Designing a minibinder for GlcNAc-PI de-N-acetylase

The target is GlcNAc-PI de-N-acetylase from Planctomycetia.

Target sequence: MNVLQFANVRSVLCLGAHPDDIEIGCGATLETVFPKDTEMRWVVFSGNEVRRHEAVASADCWLNDFPSSSLAMHDFEDGCFPACWRSIKRVFAELSLEYNPDVIFTHYLHDRHQDHRVLAELTWQAFRNHTILEYEIPKFEGDLGHPNVHIPIDPKRMKSKVDRLLQFHHSQASKHWFDREAFLANARLRGIECDTRYAESFHARKLVIQ

Starting binder: MSVEANVEVELRGRRVTVRASIDENGRAIFAVDTRSPDGLLSTLVVFRNLPDRPFPVDDEEIAEEARRLLEEARARR

Predicted starting complex, target first:
């Protein structure tokens, strides 16, 4: 199989509706496929005071090896992003004026969570000439799609991802879907699709290859 | 966390308050809060590895480092 690789990636933008979304969707990918001199910018659009502190601690750990990194957090109301469309769109307009990333990670366009879809749609509206990868979040709606980009993740890195998720986002511990077995199972099923033990998988709707 | 400080810096022509701290691994964390007229709270956090350099110990040093790092993180491309 001819394996495609990211070439000349200097900057990555990751967008998440809620604390933990970025880490769940693409956290292991960021450490696997991008060189350590890559500029990493995370933007999280919601979170109360507790979850904002968790997000900072998680980003501090996850981005430790990327010397040029930042996290921006906004306090849009969890579960209500459609009601905040204009204000969220204004944040996207500012991002696109200030930043020209080589790769963007965002939510899946057909995610059944309304907040995820708002971000996914606004990503495509604001970033018109960019490589956009849409990550998935396993959840009770059962809305995992049929991704077409697979990033193999070695078992040690997959274990580290799950350990960090449980360690830093401890306010989510009571939720039965937020557990080690669920996260490993999702990565395991995606690994089968690309002949490896584990993978993180994405939808790419537009790729320009030279 | 052994050091926490609030310092004022000039960022893009505005004076802002920066919260500075150091994590358990010696990594510096600089955070700036803003609030829009319609009440949106936003925070920009910049992470800085200082493996061969002590964390700045006075407000002037902290302000200088924070301004440099925040400008780098917000640099236009």
């Amino acid at each position: 199989m001819n394996v495609l690789q990211f070439a000349n990636v200097r900057s990555v933008l990751c967008l998440g509706a809620h604390p933990d979304d970025i880490e769940i969707g693409c956290g292991a990918t960021l450490e696997t496929v991008f060189p350590k001199d890559t500029e990493m910018r995370w933007v999280v659009f919601s979170g109360n005071e507790v979850r904002r502190h968790e997000a900072v601690a998680s980003a501090d750990c996850w981005l430790n090896d990327f010397p040029s990194s930042s996290l921006a957090m906004h306090d849009f109301e969890d579960g209500c992003f459609p009601a905040c469309w204009r204000s969220i769109k204004r944040v996207f307009a500012e991002l696109s004026l200030e930043y020209n990333p080589d790769v963007i990670f965002t939510h899946y366009l057909h995610d059944r969570h309304q907040d995820h879809r708002v971000l996914a749609e606004l990503t495509w509206q604001a970033f018109r000439n960019h490589t956009i990868l849409e990550y998935e979040i396993p959840k009770f709606e059962g809305d995992l799609g049929h991704p077409n980009v697979h990033i193999p993740i070695d078992p040690k890195r997959m274990k580290s991802k799950v350990d960090r998720l449980l360690q830093f986002h401890h306010s989510q511990a009571s939720k039965h879907w937020f557990d080690r077995e669920a996260f490993l199972a999702n990565a395991r099923l995606r690994g089968i699709e690309c002949d490896t033990r584990y993978a993180e998988s994405f939808h790419a709707r537009k790729l320009v290859i030279q | 966390m052994s050091v926490e400080a609030n310092v004022e810096v000039e960022l893009r022509g505005r004076r802002v308050t920066v919260r500075a701290s150091i994590d358990e691994n010696g990594r510096a964390i600089f955070a700036v809060d803003t609030r829009s007229p319609d009440g949106l709270l936003s925070t920009l956090v910049v992470f800085r590895n200082l493996p061969d350099r002590p964390f700045p110990v006075d407000d002037e040093e902290i302000a200088e480092e924070a301004r440099r790092l925040l400008e780098e993180a917000r640099a236009r491309r």

Every structure and binding outcome here comes from computation rather than experiment.

Does the L40->Q mutant lose affinity for the target? Yes, a loss is predicted. Binder L40, on the fourth strand, rests against target F76. Glutamine keeps that contact and adds hydrogen bonds to target D75, but binder L41 stops leaning on D75. The new bonds apparently do not make up for replacing a hydrophobic side chain.

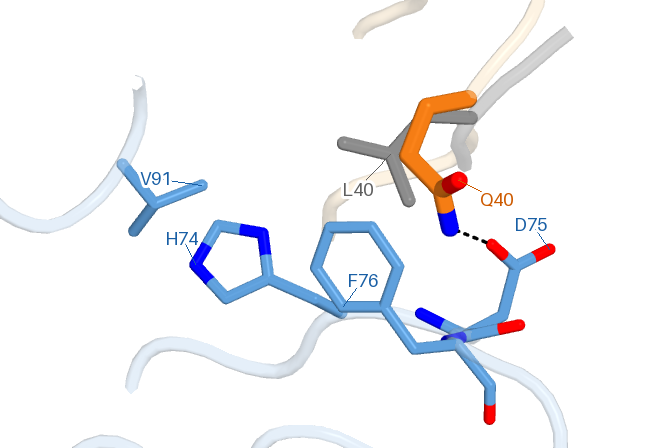
L40->Q near target H74, D75, F76 and V91, with the old side chain gray, the new one orange and the target blue. Only one of the repeated predictions is pictured each time, with dashes for its possible hydrogen bonds; only those that persist from model to model count as bonds in the text.

Does L44->K hurt binding? Yes, in the model it does. Binder L44, on the same strand, only grazes target S70, L71 and A72. Lysine brings a positive charge near target R41, a likely source of repulsion, and binder T43 loses its packing against target M73.

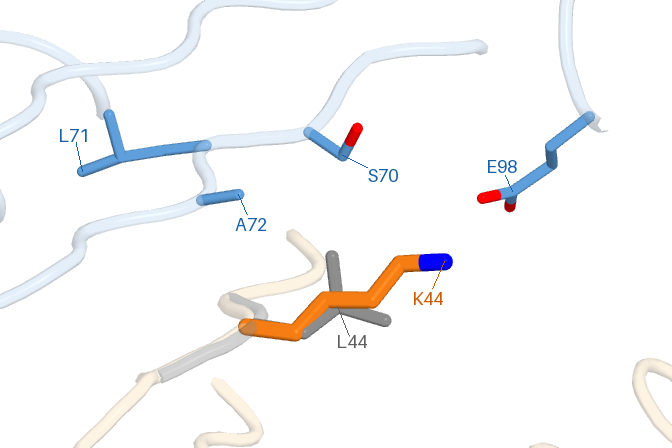
L44->K beside target S70, L71, A72 and E98.

Would L40->A compromise the binder's hold? Yes, the predicted hold weakens. Alanine cannot reach target F76 and only brushes D75, and the salt bridge from binder D38 to target R90 also disappears. Together with the glutamine mutant, this suggests that the position needs both bulk and hydrophobicity.

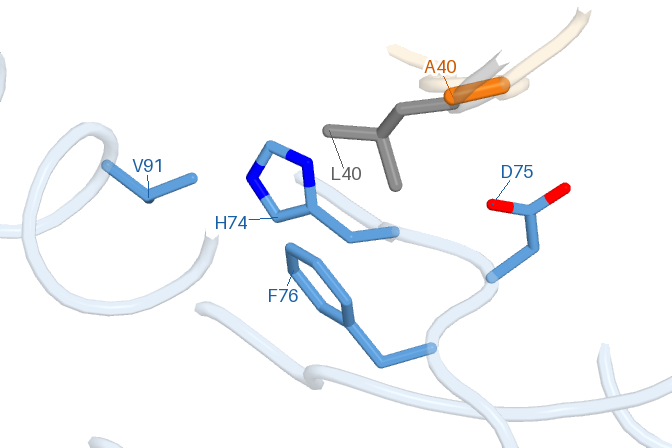
L40->A near target H74, D75, F76 and V91.

What is the outcome of L41->D? Predicted binding is impaired. Binder L41 lies against target D75 and hydrogen-bonds to it through the backbone. Aspartate gives up these contacts and sets one negative charge beside another, which probably outweighs the extra packing gained farther along the strand.

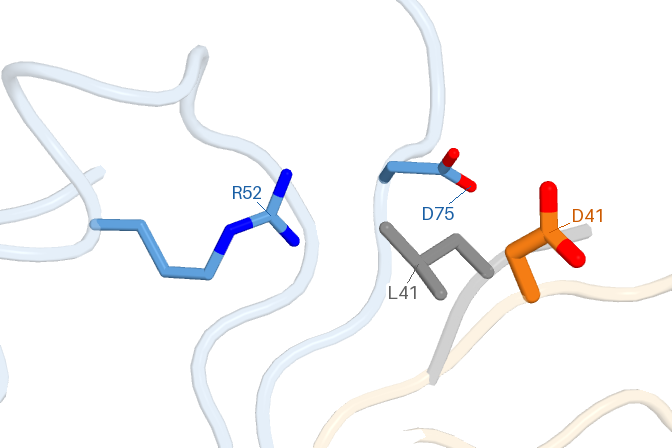
L41->D with target R52 and D75.

Might the A5->I mutant be expected to bind more poorly? No, it should bind better, and it becomes the running best. Neither residue makes lasting contact with the target from this position on the binder's first strand. Elsewhere, binder F47 gains contact with target L63, binder R27 trades a hydrogen bond to L63 for one to target N64, and binder D23 no longer crowds the like charge of target D60. Isoleucine suits strands and may steady the fold, but any such benefit is indirect.

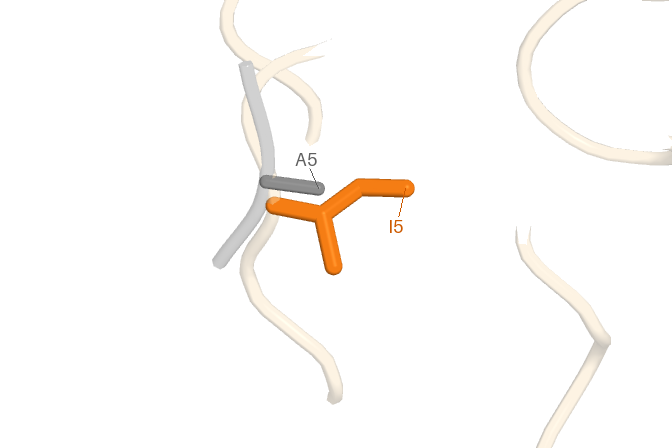
A5->I, with no target residue near enough to draw.

Does the binder bind better with R27->F? No, it is predicted to bind worse. From the third strand, binder R27 forms a salt bridge with target D60 and hydrogen bonds to D60's backbone and to target N64. Phenylalanine still touches N64 but can make none of those polar links, which likely explains the loss.

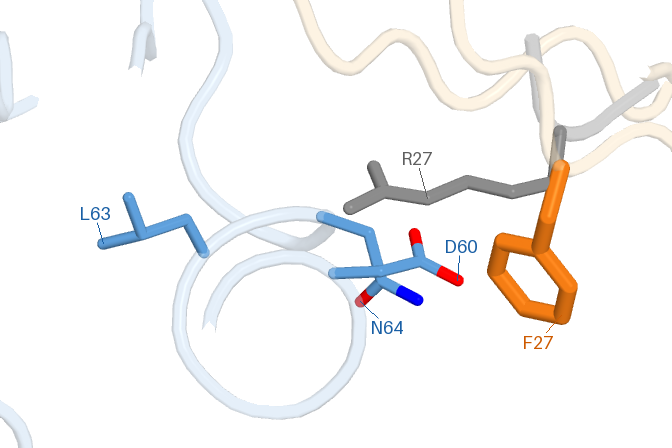
R27->F facing target D60, L63 and N64.

Does the A73->Y mutant lose affinity? No, it gains predicted affinity and takes over as the running best, keeping A5->I. In the previous model, A73 on the binder's helix has no consistent contact with the target. The tyrosine reaches target R41 and S70, and binder R77 gains a salt bridge to target E39. This added surface seems to outweigh the lost links from binder R27 to target N64 and binder T43 to target M73.

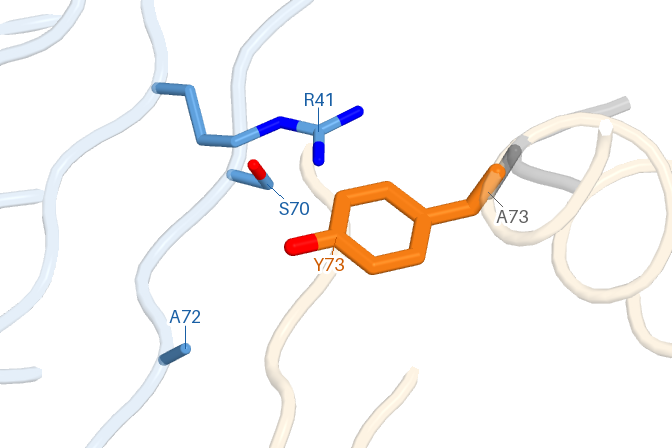
A73->Y with target R41, S70 and A72.

Does S42->T hurt binding? No, computed binding is essentially unchanged, so the running best stands. Binder S42 hydrogen-bonds to target H74. Threonine keeps both the hydroxyl and the bond, and it adds some packing against H74 without evident benefit.

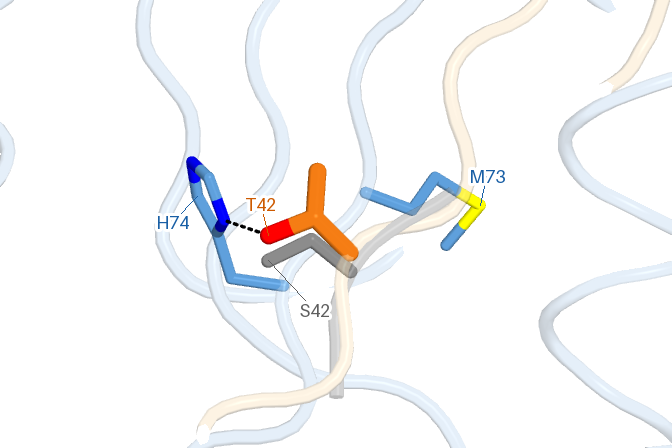
S42->T next to target M73 and H74.

Would F47->D compromise the hold? Yes, and the predicted loss is large. Binder F47 sits among target A59, D60, S69, S70 and L71, and its backbone pairs with S69. Aspartate keeps none of this, and the binder adopts a different pose. A small acid is probably a poor fit for a partly hydrophobic site that already holds an acid.

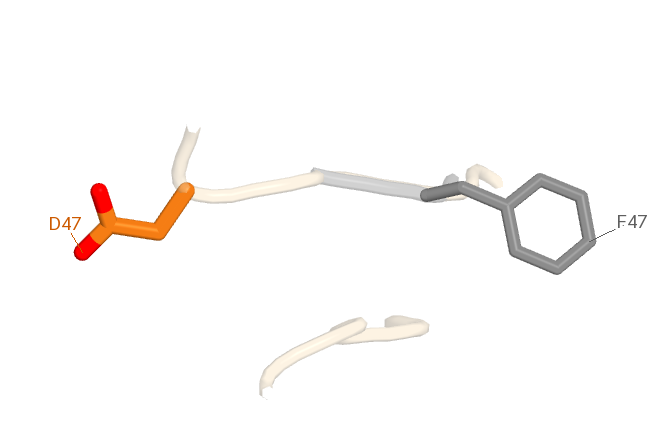
F47->D, with the old binder laid onto the new pose and no target residue near enough to draw.

How does L41->G affect binding? The model shows it impaired. Glycine preserves the backbone hydrogen bonds to target D75 but has no side chain to lay against it, and binder S42 loses its bond to target H74. New contacts from the binder's preceding loop do not compensate. Both replacements of L41 remove its packing, so the leucine side chain itself appears to matter.

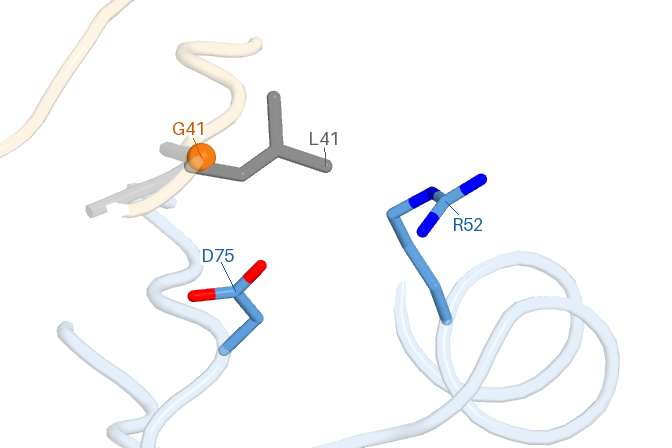
L41->G with target R52 and D75.

Might the D38->E mutant bind more poorly? No, similar binding is expected, and the change is not kept. Binder D38, in a loop, forms a salt bridge with target R90, whereas the longer glutamate only skims that arginine. This suggests that the bridge contributes little.

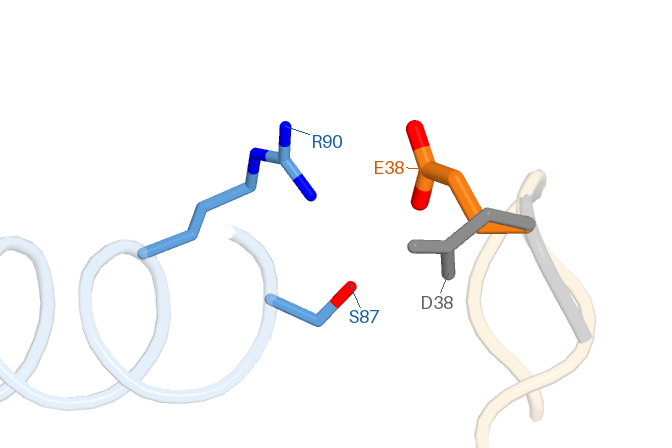
D38->E near target S87 and R90.

Does the binder bind better with V45->M? No, the prediction is about the same, and valine stays. Binder V45 touches target V56 and pairs its backbone with target L71. Methionine keeps both and extends its side chain to target L71 and M73, while binder R77 loses its bridge to target E39. There seems to be room for a longer hydrophobic residue, but no net reward.

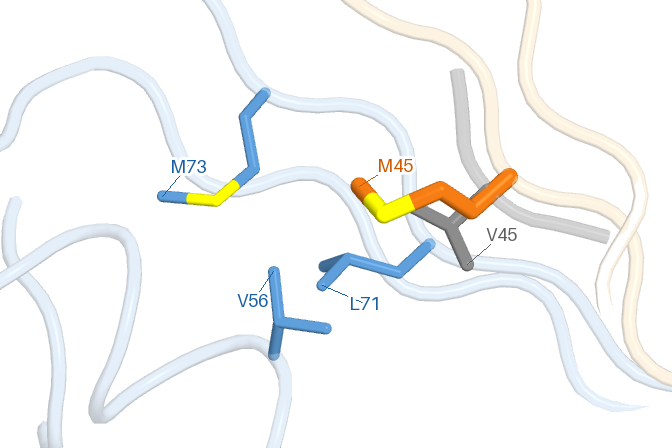
V45->M among target V56, L71 and M73.

Does the L40->E mutant lose affinity? Yes, predicted affinity falls. Glutamate still reaches target F76 but puts a negative charge near target D75. Binder L41 loses its packing against D75, and binder S42 its hydrogen bond to target H74. Repulsion may add to the cost common to all three mutants at this position, the removal of a large hydrophobic side chain.

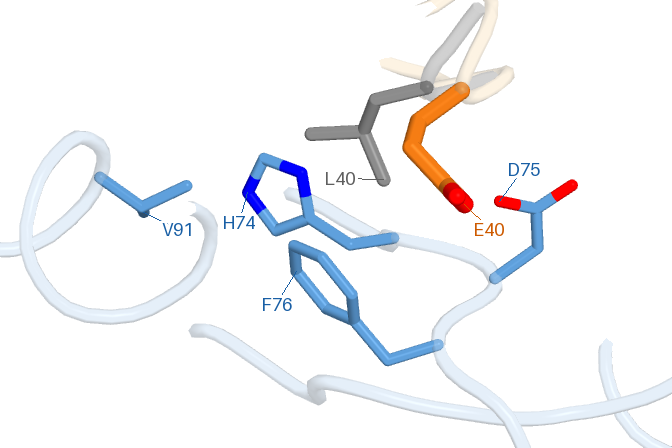
L40->E near target H74, D75, F76 and V91.

Does F47->Y hurt binding? Yes, it sharply reduces modelled binding. Tyrosine keeps the backbone pairing with target S69, but its ring loses target A59 and L71 and touches L63 instead. Binder V45 also parts from target V56, and binder N49 and R76 each lose a hydrogen bond. The site apparently cannot take even an added hydroxyl, so aromatic character alone is not enough.

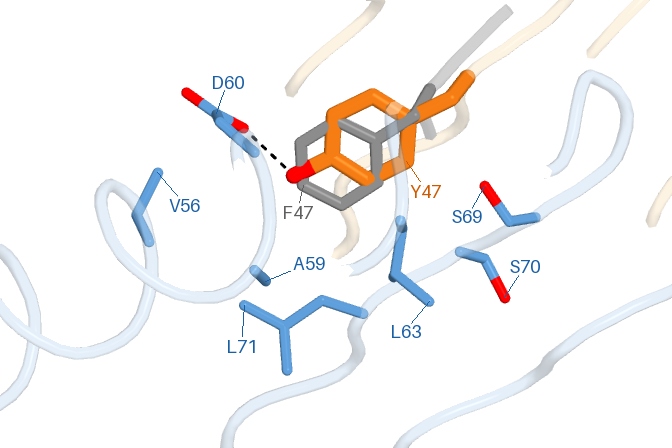
F47->Y among target V56, A59, D60, L63, S69, S70 and L71.

Would N49->D compromise the hold? Yes, the model predicts a much weaker one. Binder N49, on the fourth strand, hydrogen-bonds to the backbone of target N64, and both rests against and pairs backbones with target P67. Aspartate makes only faint contact with either. Unlike asparagine, its charged side chain cannot donate a hydrogen bond to a backbone carbonyl, which may be why this end of the strand loosens.

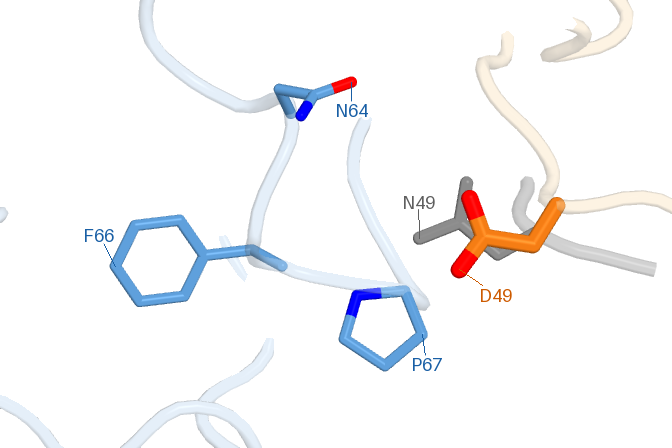
N49->D beside target N64, F66 and P67.

What does V46->L do to binding? Predicted binding improves, and this mutant becomes the running best. At this fourth-strand position, valine and leucine alike only graze target S69 and S70, so direct contacts do not explain the gain. Elsewhere, binder L40 settles against target H74, binder T43 against target M73 and binder R76 against target E39, while binder R76 loses a hydrogen bond and R77 a salt bridge.

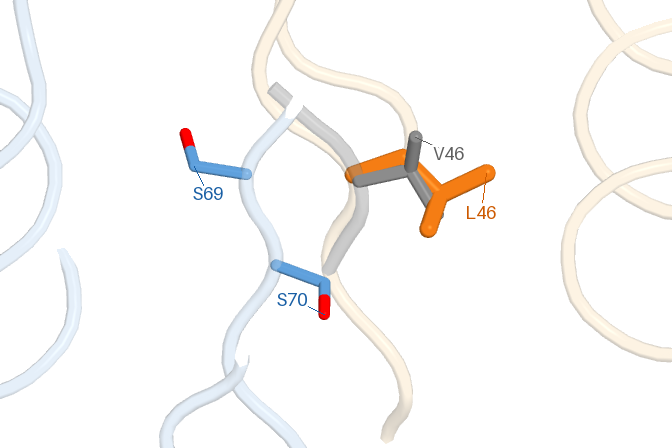
V46->L next to target S69 and S70.

The overall best design carries A5->I, V46->L and A73->Y. It is predicted to bind far better than the starting binder, with a confidently modelled interface.

Final binder: MSVEINVEVELRGRRVTVRASIDENGRAIFAVDTRSPDGLLSTLVLFRNLPDRPFPVDDEEIAEEARRLLEEYRARR

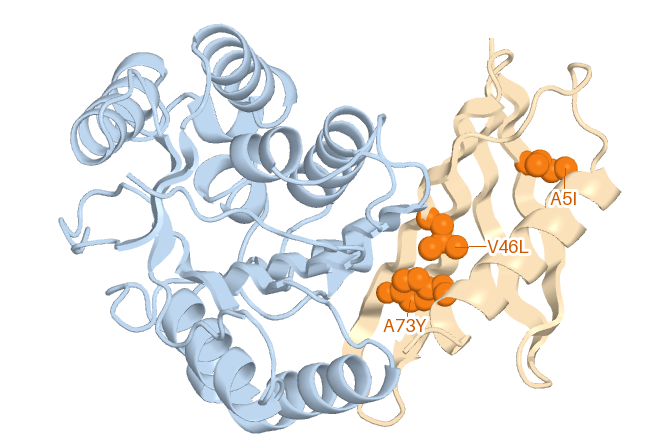
The final complex, with the target pale blue, the binder pale orange and the side chains that differ from the start as orange spheres.

The predictions favor a binder whose strand pairs with the target's backbone at S69, L71, M73 and D75. Along that strand, they favor phenylalanine at binder position 47, against target A59, D60 and L71, and asparagine at 49, bonding to target N64. Leucines suit binder positions 40 and 41, against target F76 and D75. Either small hydroxyl residue serves at 42, facing target H74, and valine or methionine at 45, facing target V56. Beyond the strand, the models prefer arginine at binder position 27 for target D60 and tyrosine at 73 for target R41 and S70. They also reward isoleucine at 5 and leucine at 46, hydrophobic residues with little or no target contact.

The predictions weigh against acids near target D75, a positive charge at binder position 44 near target R41, and smaller or polar replacements for binder L40 and L41. Most of all, they weigh against aspartate or tyrosine at binder position 47 and aspartate at 49.